Target, a histidine phosphatase family protein from Alphaproteobacteria: MKSILTLASAALCLAACSQPTPSFAHPDLLALAPEAVRADLIAADRHVLVVRHAMKIAPDCNGMECPLSPDGEAMVDRLAGLIGATPMDRAYASAACRTRLTAAAGGIPVVAHQAVDGYAVDCAEGETVSRQRSDAYADVDAAMTGWTLVGEHSNTSCLWMAAYAGAEAAQAAGCDGEGRLPEDAYGDVFWLYGRGDEWSLTVLPGAFSLGD

Starting minibinder: MSEEEREVEEYLALVERLLEENKERGDGRLRLYLLQQRRVLEYMLHKLRNGPDAPYPESGRDAEYYEDQAAAAMQELRELREQDRKRRRREQQ

All structures here are predicted, and every outcome is computed from them rather than measured.

## Variant 1

R39Y and Q69T alter the binder's second and third helices, where R39 forms a salt bridge with target E178 and Q69 hydrogen-bonds to target N155. The predicted effect is negative. The model cannot place this variant confidently, so the loss of either polar link could be responsible.

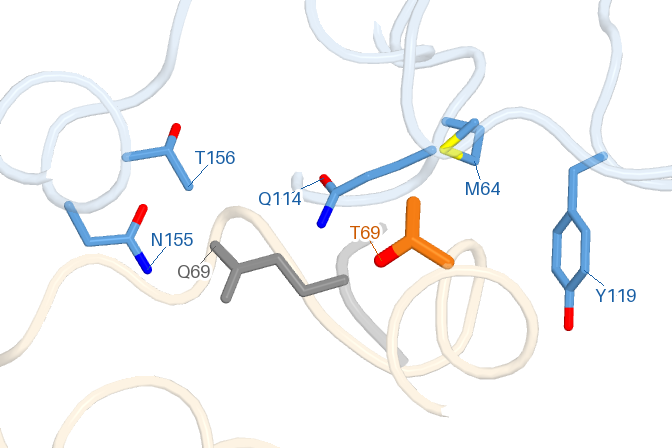
Q69T near target Q114, N155 and T156, with the old side chain gray, the new one orange and target residues blue. Here and below, any dashes link polar atoms that lie close in one sampled model; the discussion ignores those that don't recur across predictions.

## Variant 2

E76A shortens a third-helix glutamate that hydrogen-bonds to target Q114 and rests against Q132. The variant underperforms the starting design in silico. No reliable binding geometry emerges; alanine's inability to make that hydrogen bond may contribute.

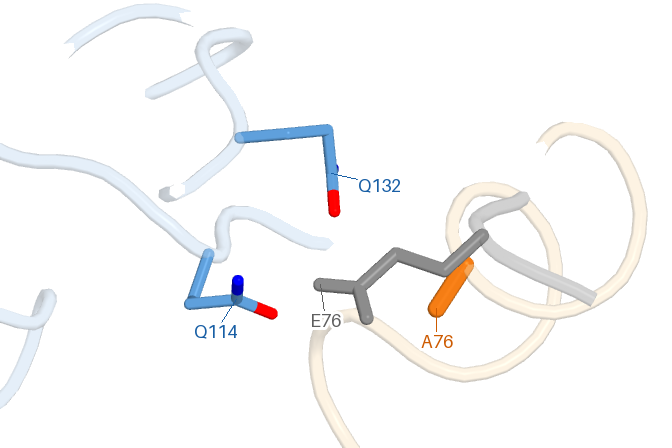
E76A beside target Q114 and Q132.

## Variant 3

E76W puts a large aromatic ring in place of the same glutamate, next to target Q114 and Q132. Predicted binding is weaker. The docking is again uncertain, and bulk appears to be no replacement for the acidic group.

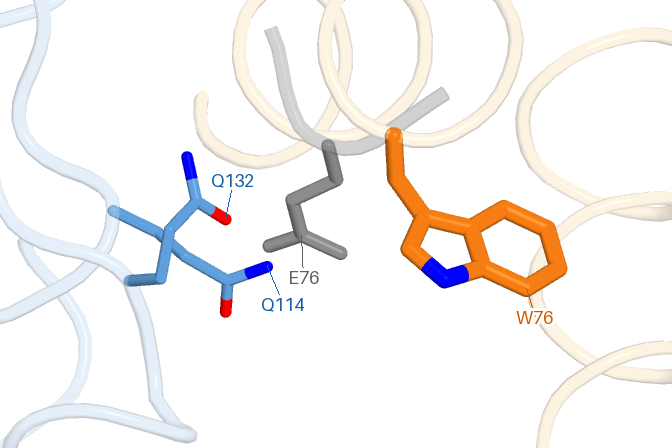
E76W with target Q114 and Q132.

## Variant 4

Y65G removes a third-helix tyrosine that lies against target H153 and N155. Predicted binding is much stronger, and this becomes the best design so far. Glycine hardly reaches those residues, but neighboring binder E64 now meets target H153 and hydrogen-bonds to the S154 backbone, while binder R31 bonds to the target G177 backbone. Although some packing is lost elsewhere, the ring was probably keeping the adjacent loop from settling into the site.

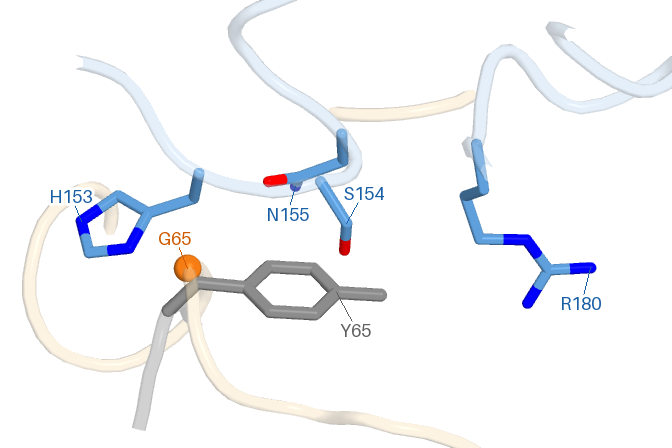
Y65G near target H153, S154, N155 and R180.

## Variant 5

D62N changes a loop residue with no consistent target contact, and E67Y replaces a third-helix glutamate lying against target G63 and M64. By the model, this variant is far less likely to bind than the Y65G design. Its placement is unreliable. Both substitutions remove negative charge near a basic patch of the target, a possible but unconfirmed cause.

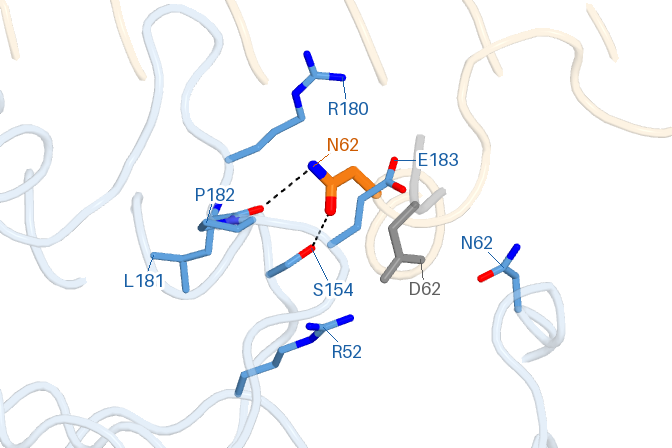
D62N near target R52, S154, R180 and E183.

## Variant 6

E76Q swaps acid for amide at the binder position touching target Q114 and Q132. It is predicted to impair binding severely. Glutamine hydrogen-bonds to Q132 instead of Q114, and binder D68 loses its packing against target H153. Since the shape barely changes, the charge may matter, though no salt bridge accounts for this.

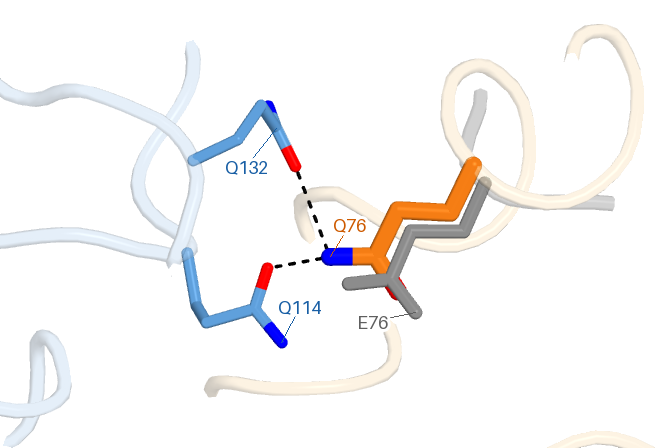
E76Q alongside target Q114 and Q132.

## Variant 7

A63Q and E64D lie in the loop before the third helix. A63 only grazes target N62, whereas E64 forms a salt bridge with target R52 and hydrogen bonds with H53, S154 and R98. The pair outperforms the Y65G design in silico and is carried forward. Q63 remains peripheral, while D64 adds salt bridges to target K56 and R98. The shorter acid plausibly fits this basic pocket better, although neither substitution is tested alone.

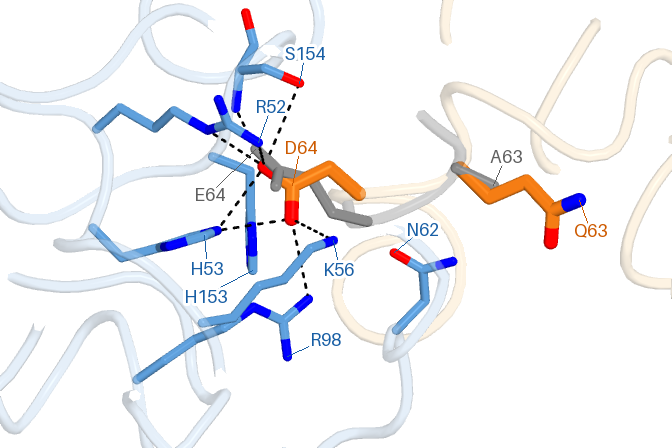
E64D and A63Q with target R52, H53, K56, N62 and R98.

## Variant 8

L32F enlarges a second-helix leucine that skims target A162, A167 and the loop around G177; A72S changes a third-helix alanine just touching target A115. Predicted binding is essentially unchanged, and neither is kept. F32 packs broadly, including against target C158, A162 and Q171, and S72 meets Q114. However, binder Q36 loses its hydrogen bonds to the target backbone, perhaps cancelling the gain.

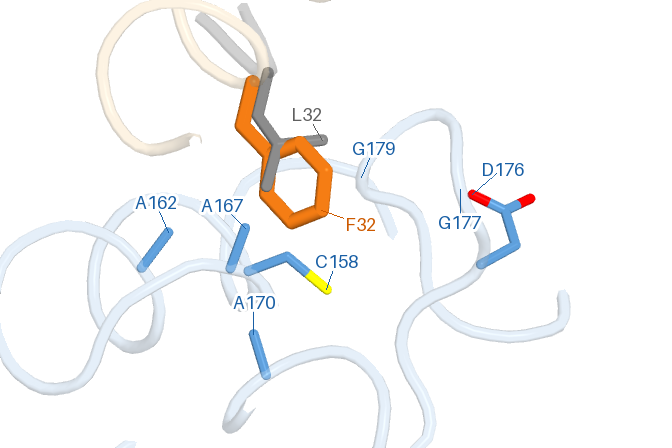
L32F near target C158, A162, A167 and G179.

## Variant 9

R29F and L32F both sit on the second helix, with R29 against target A162 and A163 and the leucine still making only glancing contact. The predicted effect is positive, making this the best design so far. F29 extends the packing to target Y137 and L159, while F32 lies between the target's C158 and C175–G179 stretch. Aromatic rings likely suit this largely nonpolar surface. The contrast with variant 8 points toward R29F, but the rings may work together.

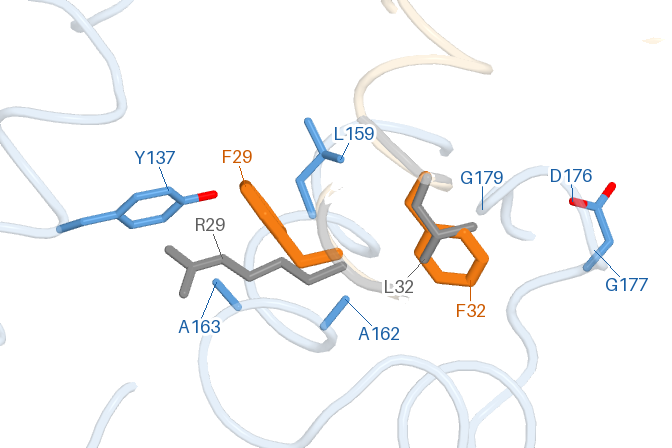
L32F and R29F with target Y137, L159, A162 and A163.

## Variant 10

G28P replaces a second-helix glycine that brushes target A167, and A71D a third-helix alanine resting on target Y119. The variant underperforms the best design so far in silico. P28 packs against A167 and D71 still meets Y119, so the contacts explain little. Proline may strain the helix, or a charge may be unwelcome beside the aromatic ring.

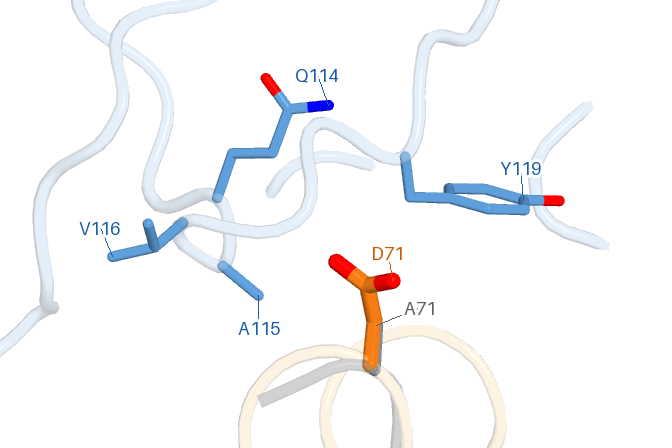
A71D near target V116 and Y119.

## Variant 11

E76M replaces the glutamate that, in the best design so far, only lightly touches target Q114 and Q132. Predicted binding is weaker. Methionine just grazes Q132. So little direct contact changes that the cause is unclear, though lost charge is again a candidate.

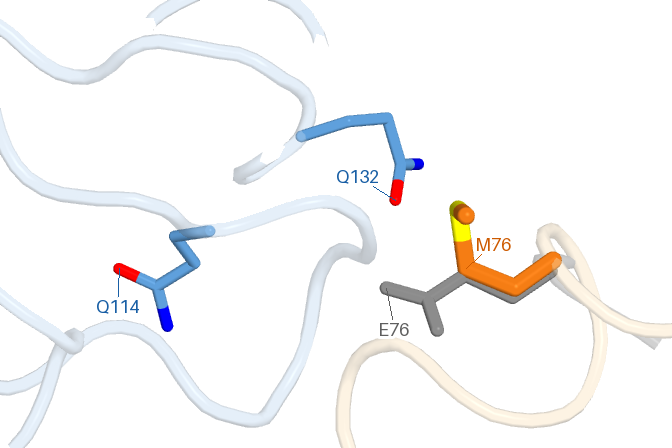
E76M next to target Q114 and Q132.

## Variant 12

F32Y adds a hydroxyl to the ring packed against target C158, A167 and Q171. Q36R replaces a second-helix glutamine that hydrogen-bonds to the backbone of target N155 and G179. The predicted effect is strongly negative. Y32 bonds to the target D176 backbone but leaves A167 and Q171, while R36 loses both backbone bonds and approaches the like-charged target R133. Repulsion and disturbed packing could each contribute.

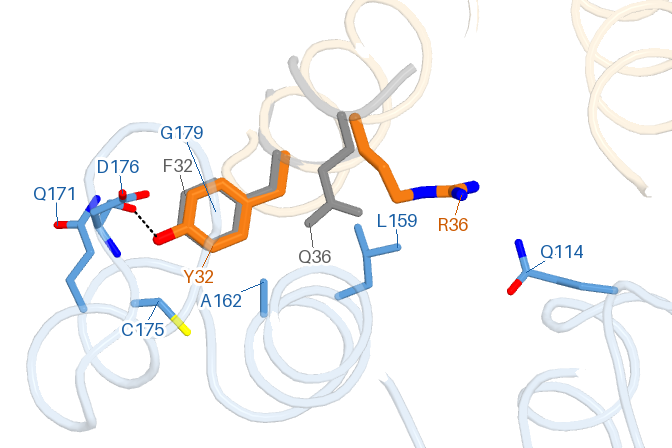
F32Y and Q36R near target L159, A162, D176 and G179.

## Variant 13

L35S shrinks a second-helix leucine touching target E178, and A71F enlarges the alanine on target Y119. The model finds binding about equally likely, so the pair is set aside. S35 still meets E178, and F71 adds target M64 and V116, but binder D62 loses a salt bridge to target R52. Gains and losses may balance.

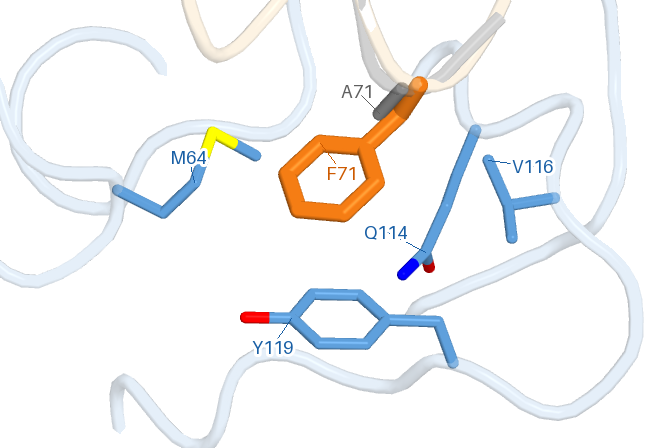
A71F with target M64, V116 and Y119.

## Variant 14

F29I replaces the ring spanning target Y137, L159, A162 and A163, while R39H replaces the arginine paired with target E178. Together they are predicted to impair binding. I29 reaches only the alanines, and H39 trades the salt bridge for hydrogen bonds to target E178 and R180. Reduced nonpolar coverage and lost charge pairing are both plausible causes.

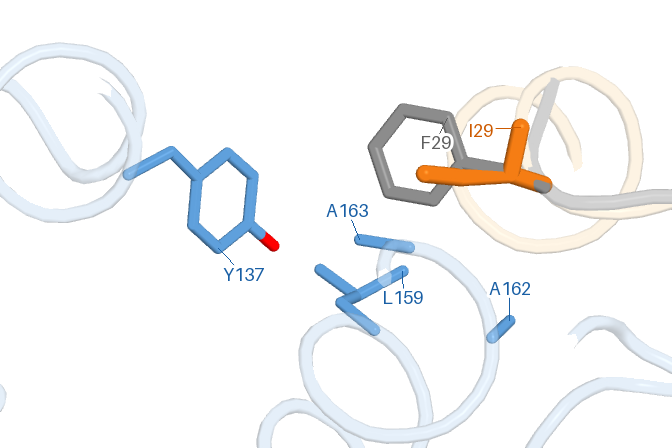
F29I near target Y137, L159, A162 and A163.

## Variant 15

A71M and A72N lengthen third-helix alanines that rest on target Y119 and Q114, respectively. The predicted effect is neutral, and both alanines stay. M71 also reaches target M64, and N72 hydrogen-bonds to the target A115 backbone. As in variant 13, extra contact here brings no evident benefit.

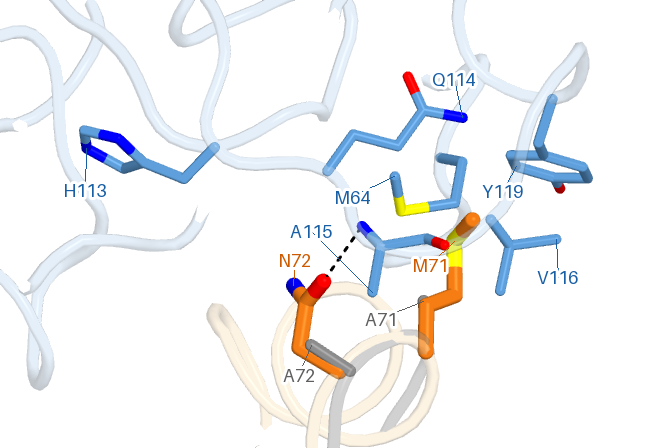
A71M and A72N with target M64, Q114, A115 and Y119.

## Variant 16

Q36E makes an acid of the glutamine that bonds to the backbone of target N155 and G179 and packs against L159. By the model, the variant is less likely to bind. E36 hydrogen-bonds to N155, but the backbone bonds disappear, along with binder R39's salt bridge and part of F32's packing. Glutamate cannot donate hydrogen bonds to backbone carbonyls, which probably explains the loss.

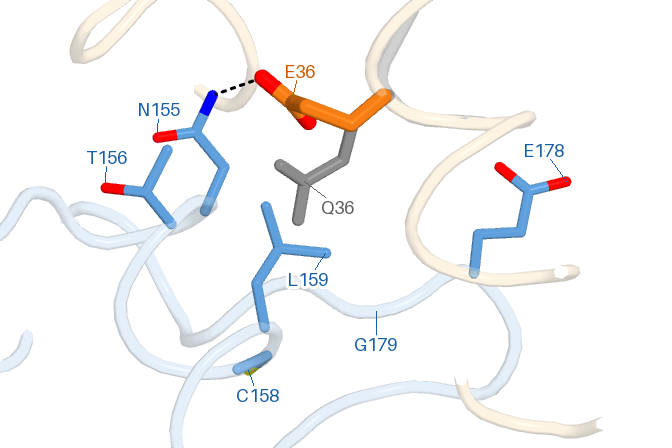
Q36E near target N155, L159, E178 and G179.

## Variant 17

R61K changes a loop arginine paired with target D176, and D64H replaces the aspartate held by target R52, K56 and R98. Predicted binding is weaker. K61 touches target E183 instead, while H64 bonds to target S154 and lies against N155 and R180. Neither keeps its salt bridges, and the loss of the acid from the basic pocket seems the likelier cause.

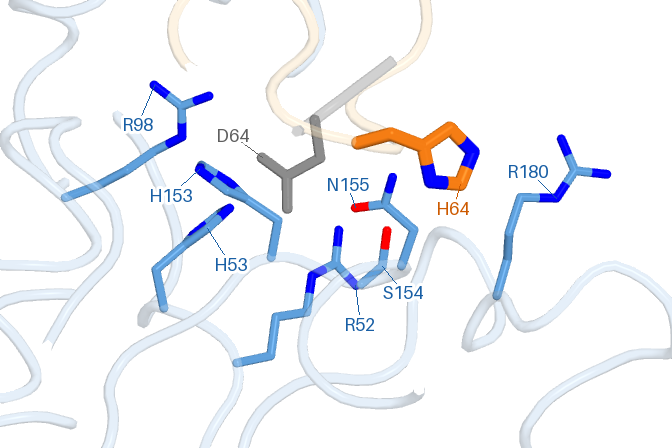
D64H with target R52, H53, R98, S154 and R180.

## Variant 18

E76Y and E79F put aromatic rings on the third helix, where E76 brushes target Q114 and Q132 and E79 hydrogen-bonds to Q132. The variant underperforms in silico. Neither ring finds a lasting contact, suggesting that this polar edge offers them little to pack against.

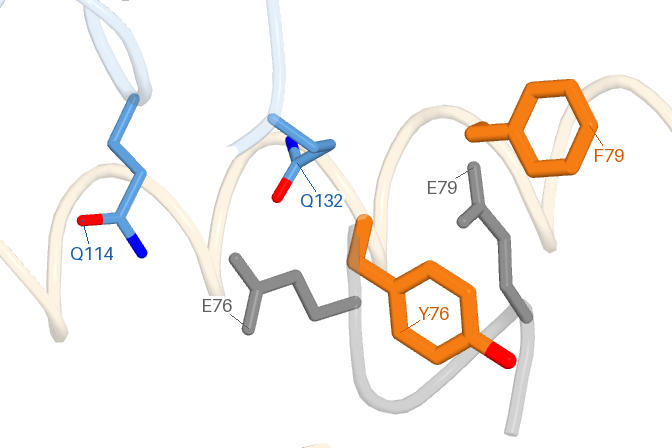
E76Y and E79F near target Q114 and Q132.

## What this target wants

The best design overall is variant 9, which carries R29F, L32F, A63Q, E64D and Y65G and is predicted to bind far more strongly than the starting design.

Final sequence: MSEEEREVEEYLALVERLLEENKERGDGFLRFYLLQQRRVLEYMLHKLRNGPDAPYPESGRDQDGYEDQAAAAMQELRELREQDRKRRRREQQ

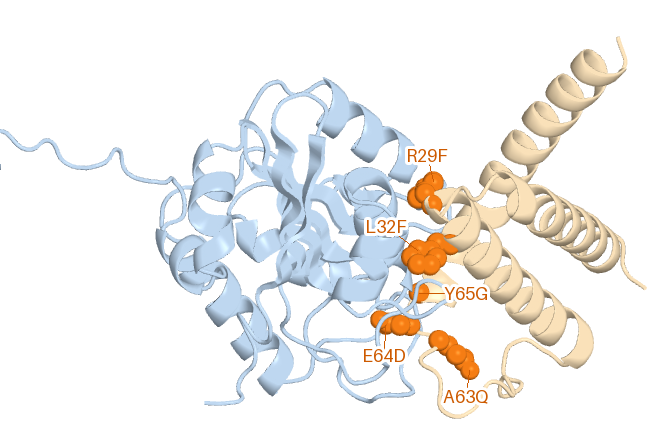
The final complex, with the target pale blue, the binder pale orange and side chains that differ from the start as orange spheres.

The predictions favor a short acid at binder position 64, facing target R52, K56 and R98, with glycine rather than tyrosine beside it at 65. Binder D62 and D68 add polar links to target R52 and H153. On the second helix, they favor phenylalanines at 29 and 32 over the nonpolar surface around target L159 and A162, and a neutral glutamine at 36 to bond with the target backbone. Arginines at 39 and 61 pair with target E178 and D176, though the evidence for them, as for D64 and the phenylalanines, comes from paired substitutions.

On the third helix, the model prefers glutamate at 76 to every replacement tried, despite its sparse contacts, and alanine appears sufficient at 71 and 72. The predictions argue against either charge at 36, against removing acids from the loop, and against aromatic rings along the polar edge at target Q114 and Q132.